# Reading a minibinder's interface, one mutation at a time

Our target is the UPF0125 protein EV688_12320, from Gammaproteobacteria.

Target sequence: MTASPDRSLELETGKDETLAVEVAYALPDRQRILQIEVTPGTTALEAIRQSAIEQEFPGLHVDETSAMGIFGQAVKSTQELQNGDRVEIYRPLLIDPKEVRRARAAKARKGAAGDVPD

Starting binder sequence: GVDEAVKELTKSDEAITAFFILNQGYLEYLEEFEYEDELTEEERALLEIGRRVRKEYQRRYRERQ

Co-folded model of the target and the binder:
């Protein structure tokens, strides 16, 4: 008897089941760390949208492909949050890392050869 | 150098948080190189700064839980 009514009451008062999390973004001259409450099961991307941090940074557009993390560790946009998590939206790398890496590797090889045959 | 930068960055939550927001993509790019001689001294220093600051960042937030 007590188990069923208690579960029903708990479900109807699910407000007490909230997580305190933060959402952060920064530019070289400006930073915001927003504190919000989310329900258990909320993902990093969902928390970012709930925070409305994009309104504070007009050039910021966050979607499921955006780089983000928690306490300096990269996570997927679908990462479920824990109480006390700080979701960080990472500034995108302006250069394709794969192309830069290949160019540097090729240049290193050519630099060694160029020093000799030139 | 590195010790000084780590000290400065770890003085505040705001400094640590901004550091990763601004640099994490570049740190991940640098971490994909297989050999340290492919990196400049500045790039290696930044990786070391990132490693030490991340360790401190995660320590602080675990202790707040």
């Amino acid at each position: 008897m007590t188990a069923s009514p208690d579960r029903s009451l708990e479900l109807e008062t699910g407000k007490d089941e909230t997580l305190a999390v933060e959402v952060a973004y920064a530019l070289p001259d400006r930073q915001r760390i927003l504190q919000i409450e989310v329900t258990p099961g909320t993902t990093a991307l969902e928390a970012i949208r709930q925070s409305a941090i994009e309104q504070e940074f007009p050039g910021l557009h966050v979607d499921e492909t955006s780089a983000m993390g928690i306490f300096g560790q990269a996570v997927k946009s679908t990462q479920e949050l824990q109480n006390g998590d700080r979701v960080e939206i990472y500034r995108p790398l302006l250069i394709d890392p794969k192309e830069v890496r290949r160019a540097r590797a090729a240049k290193a090889r050519k630099g060694a050869a160029g020093d000799v045959p030139d | 150098g590195v010790d000084e930068a780590v000290k400065e960055l770890t003085k505040s939550d705001e400094a640590i948080t901004a550091f990763f927001i601004l640099n994490q993509g570049y740190l991940e790019y640098l971490e994909e190189f297989e050999y340290e001689d492919e990196l400049t001294e500045e790039e290696r220093a930044l990786l070391e700064i990132g490693r030490r600051v991340r360790k401190e960042y995660q320590r602080r937030y675990r202790e707040r839980q």

All the structures and binding effects that follow are predicted by computer, and none has been measured.

## 1. Y61D

We begin in the binder's third helix, where Y61 rests against the target's F71. With aspartate here, predicted affinity decreases, so the starting design remains our parent sequence. D61 still touches F71, but it probably makes a poorer partner for that ring, and its negative charge may sit uneasily near the target's D85.

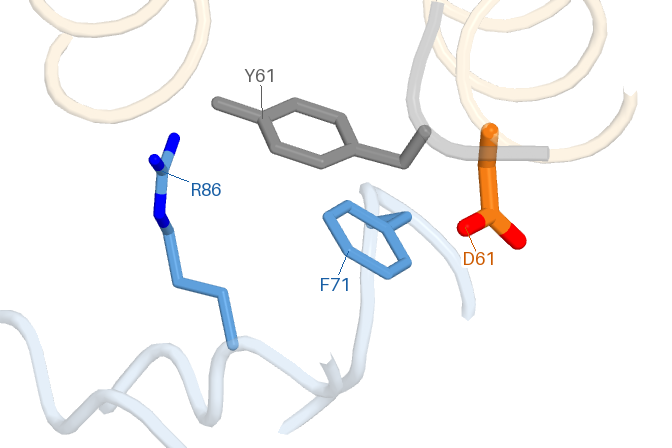
Y61D near target F71 and R86, with the old side chain in gray, the new one in orange and target residues in blue. Dashes in these pictures mark polar contacts in a single prediction; the discussion ignores those that don't recur across predictions.

## 2. L22E

Over in the second helix, binder L22 lies against the target's L27 and P28. Glutamate is predicted to be tolerated, but without a gain we keep the parent sequence. E22 only grazes target P28 and R91, so perhaps attraction to that arginine offsets the lost packing.

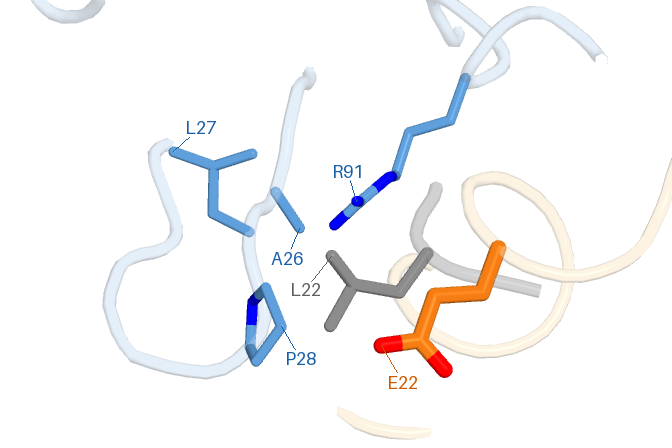
L22E beside target A26, L27, P28 and R91.

## 3. Q24L

In the same helix, binder Q24 leans on the target's Y90. The leucine mutant is expected to be a weaker binder. L24 keeps Y90 and adds target A74, while binder T17 loses touch with target I33. The site may prefer a polar amide, though the contacts don't settle it.

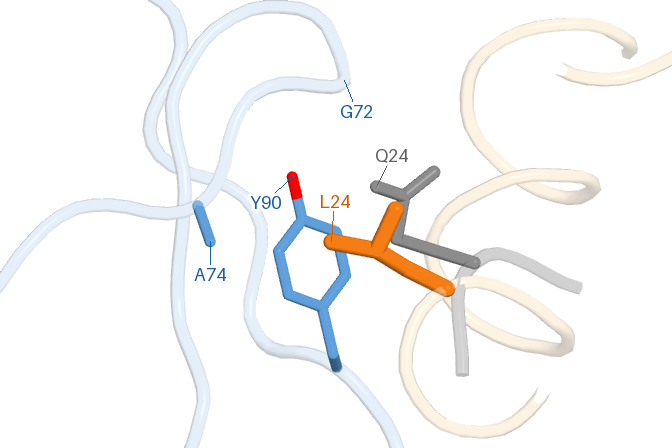
Q24L with target G72, A74 and Y90.

## 4. L22M

Now methionine replaces binder L22, the neighbour of target L27 and P28. Predicted affinity is about the same, and leucine stays. M22 holds both partners and also reaches target R91, which suggests that one hydrophobic chain simply stands in for another.

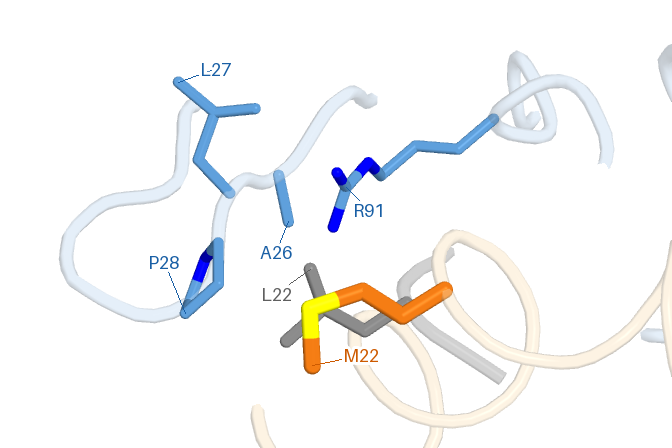
L22M alongside target L27, P28 and R91.

## 5. F33R

From a binder loop, F33 lays its ring against R101 and R104 on a target helix. What if it becomes an arginine itself? The mutation is predicted to be tolerated, though it isn't carried forward. R33 has no lasting contact with the target, so the ring's packing may be dispensable.

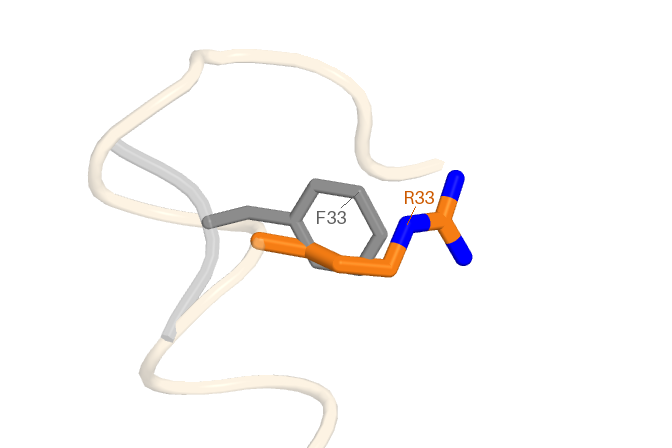
F33R, with the old binder overlaid on the new pose and no target residue near enough to draw.

## 6. Y61R

Back in the third helix, binder Y61, which touches target F71, becomes arginine. There is no clear predicted gain or loss, and tyrosine stays. R61 still lies along F71 and forms a salt bridge with target D85. Its length and positive charge plausibly suit this spot better than aspartate's short, acidic chain.

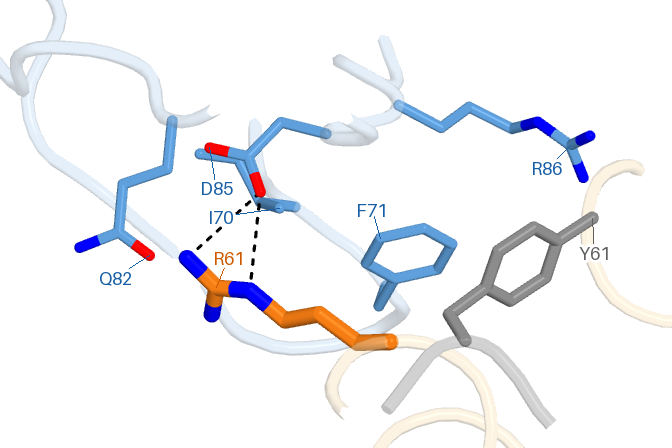
Y61R among target I70, F71, Q82, D85 and R86.

## 7. G25Q

Binder G25, in the second helix, has no side chain and only brushes the target's L93. Glutamine here is predicted to be advantageous, and this mutant becomes the parent sequence. Q25 settles against target A67 and L93. It probably fills space that glycine leaves empty, and replacing a flexible glycine may also steady the helix.

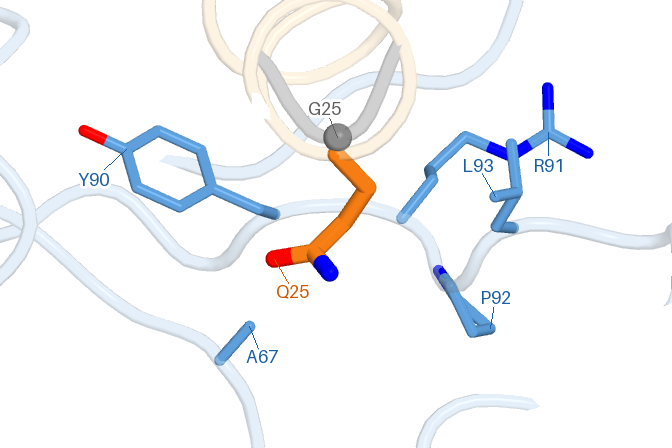
G25Q facing target A67, Y90, R91, P92 and L93.

## 8. R54P

In the third helix, binder R54 rests on target G72 and Q73 and hydrogen-bonds to the backbone of G72. Proline brings a large predicted loss. P54 keeps no stable hold on the target. Proline also lacks the backbone NH that a helix uses for hydrogen bonding, so it likely disturbs the helix as well.

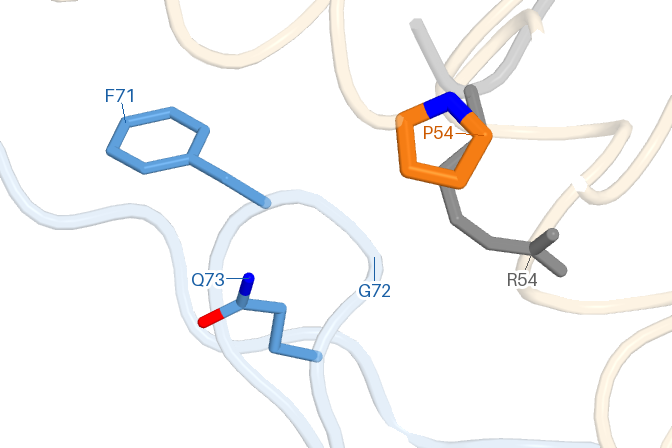
R54P by target F71, G72 and Q73.

## 9. E28H

Binder E28, on the second helix, just skims the target's A74. With histidine, predicted affinity hardly moves, and the parent sequence stands. H28 is equally peripheral, which probably explains the indifference. Binder Q24 picks up a hydrogen bond to the backbone of target G72, without evident benefit.

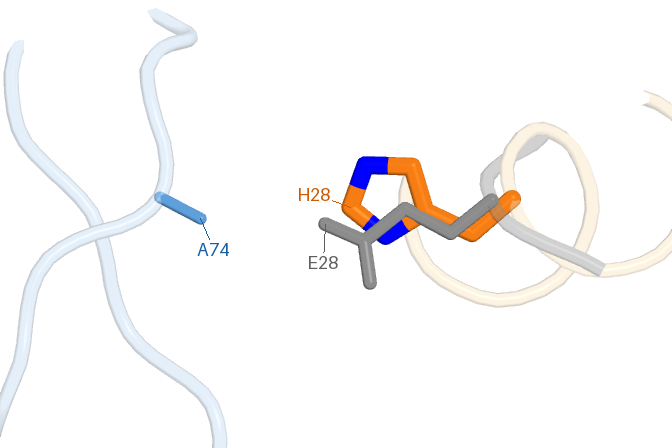
E28H near target A74.

## 10. E28M

Now methionine takes the place of binder E28 and its glancing contact with target A74. This is also predicted to be tolerated, and we keep glutamate. M28 scarcely reaches A74, and the bond from binder Q24 to target G72 appears again. Side-chain chemistry seems to matter little at this edge.

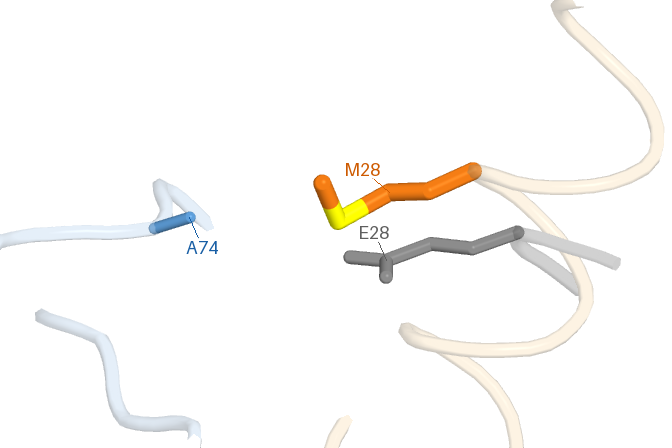
E28M next to target A74.

## 11. T17L

Earlier in that helix, binder T17 sits against target I33 and R86 and hydrogen-bonds to the arginine. Leucine is predicted to be damaging. L17 touches target A24, I33 and E88 but gives up R86, while binder I21 loses target A24 and binder L22 loses target L27. Other contacts form, yet they apparently cannot make up for the missing hydroxyl and the disturbed neighbours.

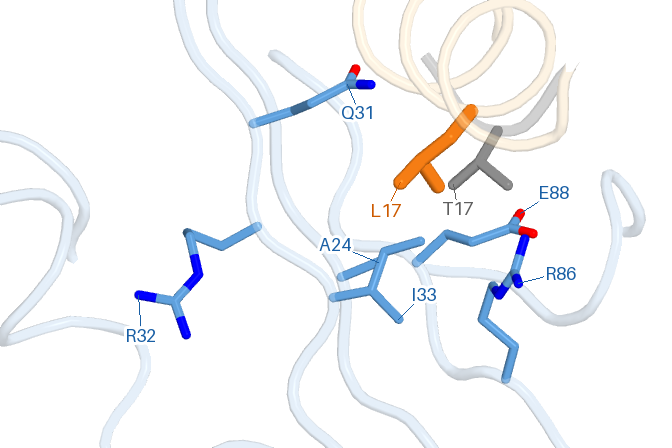
T17L amid target A24, I33, R86 and E88.

## 12. L22Y

Suppose binder L22, against target L27 and P28, grows into a tyrosine. The mutant is expected to bind about as well as the parent sequence, which we retain. Y22 spreads over target A26, L27, P28 and R91 and hydrogen-bonds to the backbone of L27. Meanwhile binder Y61 loses its hydrogen bond to target D85, possibly cancelling any benefit.

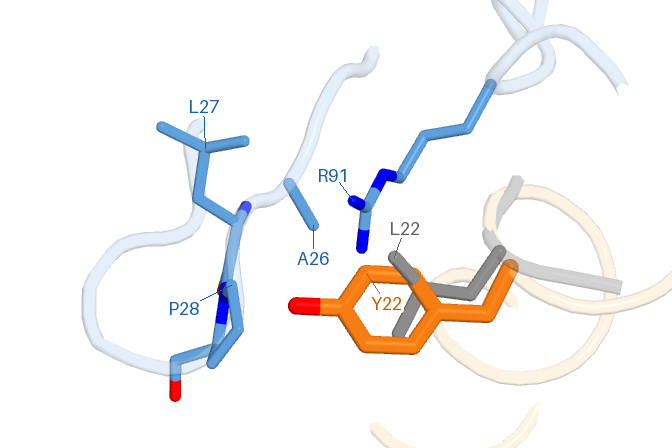
L22Y with target A26, L27, P28 and R91.

## 13. I21T

Next door, binder I21 nestles among target A24, Y25, A26 and I89, and its backbone hydrogen-bonds to that of target R91. On changing it to threonine, predicted affinity decreases. T21 keeps the backbone bond, Y25 and A26, but no longer reaches A24 or I89. A smaller, more polar side chain probably underfills this hydrophobic patch on the target's strands.

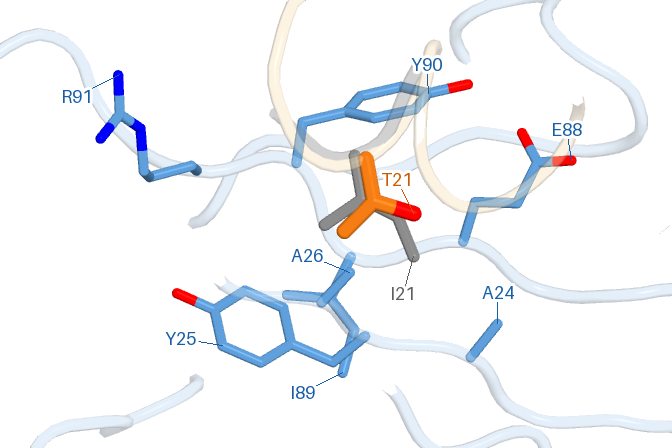
I21T among target A24, Y25, A26, I89 and R91.

## 14. Y61R

We revisit Y61R, now with G25Q in the parent sequence, where binder Y61 both touches target F71 and hydrogen-bonds to target D85. The predicted effect is again neutral, and tyrosine remains. R61 keeps F71 and makes a salt bridge with D85, seemingly an even trade of polar interactions.

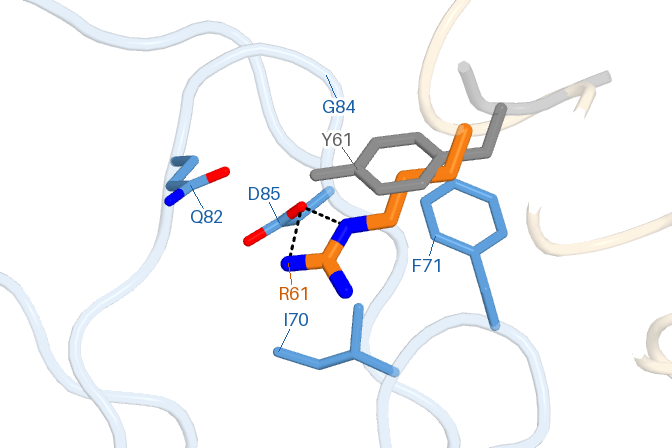
Y61R beside target I70, F71, Q82, G84 and D85.

## 15. D13E

Near the start of the second helix, binder D13 forms a salt bridge with target R86. Glutamate offers the same charge on a chain one carbon longer. This mutant is expected to be a stronger binder, and the parent sequence now carries D13E+G25Q. E13 keeps the bridge, and binder I21 gains contact with target E88. The extra reach may let the helix seat more comfortably.

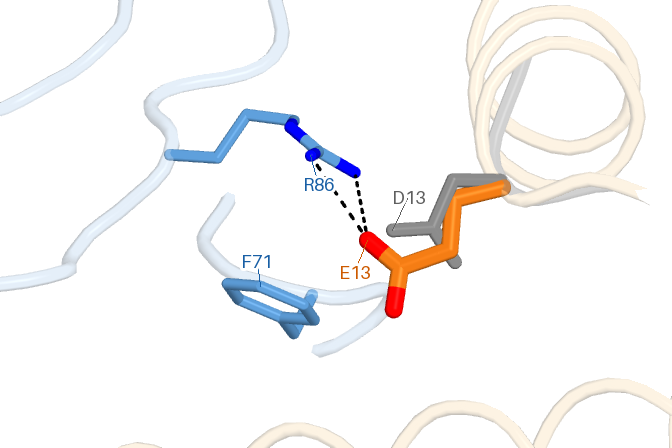
D13E with target F71 and R86.

## 16. E32D

At the other end of that helix, binder E32 lies along target R101 and forms a salt bridge with it. Shortening it to aspartate gives a predicted loss. D32 keeps both interactions, so the local contacts don't explain this. Farther away, binder T17 loses its packing against target R86, and binder R64 its hydrogen bond to the backbone of target G84. Perhaps the shorter bridge tugs the binder out of position.

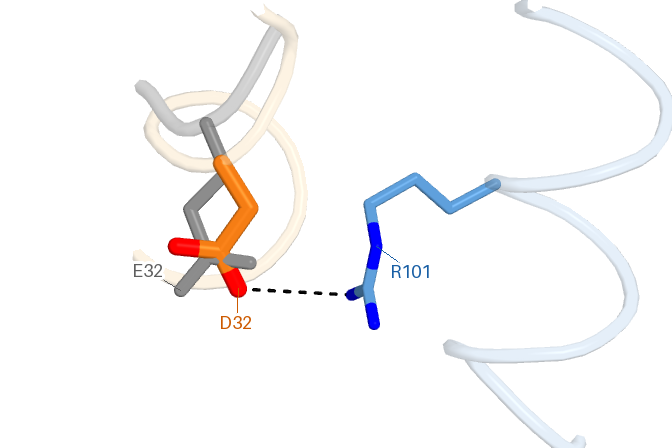
E32D opposite target R101.

## 17. A18K

Binder A18, also in the second helix, makes only faint contact with target A26 and Q31. Lysine is predicted to be damaging. K18 presses against target A26 and P28 and hydrogen-bonds to the backbone of P28. However, binder T17 loses target I33, binder I21 loses target E88, and binder R64 loses its salt bridge with target E22. The added bulk may be wedging the surfaces apart.

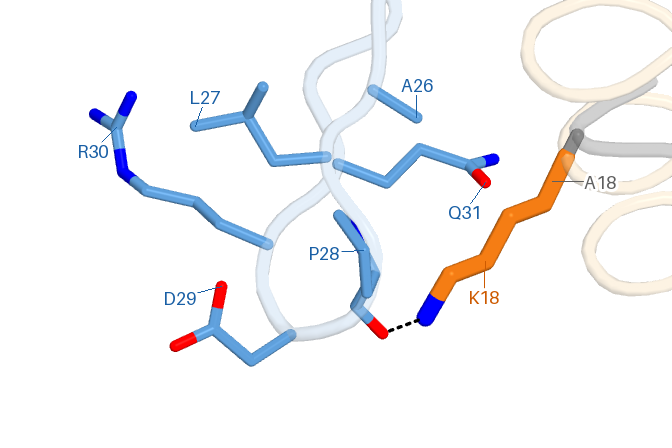
A18K along the target stretch from A26 to Q31.

## 18. L22K

Here lysine replaces binder L22 at its contact with target L27 and P28. Predicted affinity decreases. K22 merely brushes target R91, and binder T17, I21 and R64 each lose an interaction. Glutamate gives up the same local packing with no predicted cost, so the likelier culprit is a positive charge beside R91.

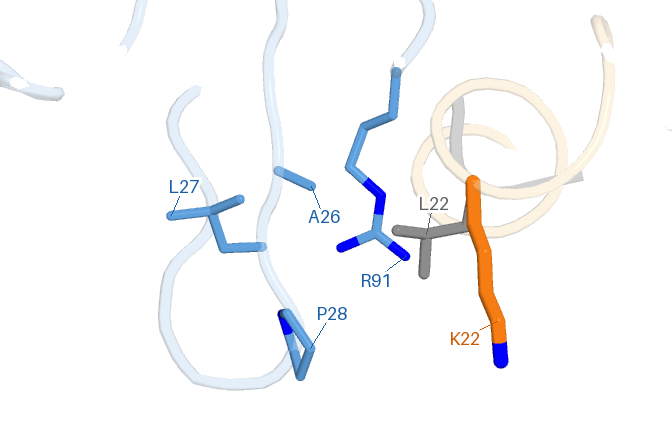
L22K near target A26, L27, P28 and R91.

## What this target wants from a binder

The best design is D13E+G25Q, which is expected to be a much stronger binder than the start and has a confidently predicted interface.

Final binder sequence: GVDEAVKELTKSEEAITAFFILNQQYLEYLEEFEYEDELTEEERALLEIGRRVRKEYQRRYRERQ

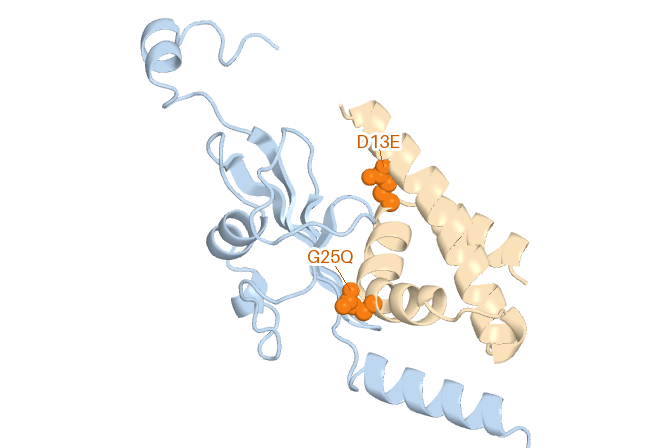
The final complex, with the target in pale blue, the binder in pale orange and the side chains of D13E+G25Q as orange spheres.

Along the binder's second helix, the predictions favor a substantial hydrophobic side chain at 21 for the target's strands, and threonine at 17 to bond with target R86. They favor glutamine at 24, against target Y90, and at 25, against target A67 and L93. At binder positions 13 and 32, which pair with target R86 and R101, they prefer glutamate to aspartate, so length seems to count even when charge is unchanged.

On the third helix, they favor keeping R54 against the backbone of target G72, and either tyrosine or arginine at 61 to span target F71 and D85. Binder positions 22, 28 and 33 allow some latitude, though no mutation tried there brings a predicted gain.

What the predictions discourage in the binder is proline at 54 above all, along with aspartate at 61, lysine at 18 or 22, leucine at 17 or 24, and threonine at 21. And as T17L and A18K suggest, whenever a side chain gains new contacts, we should ask what the rest of the interface gives up.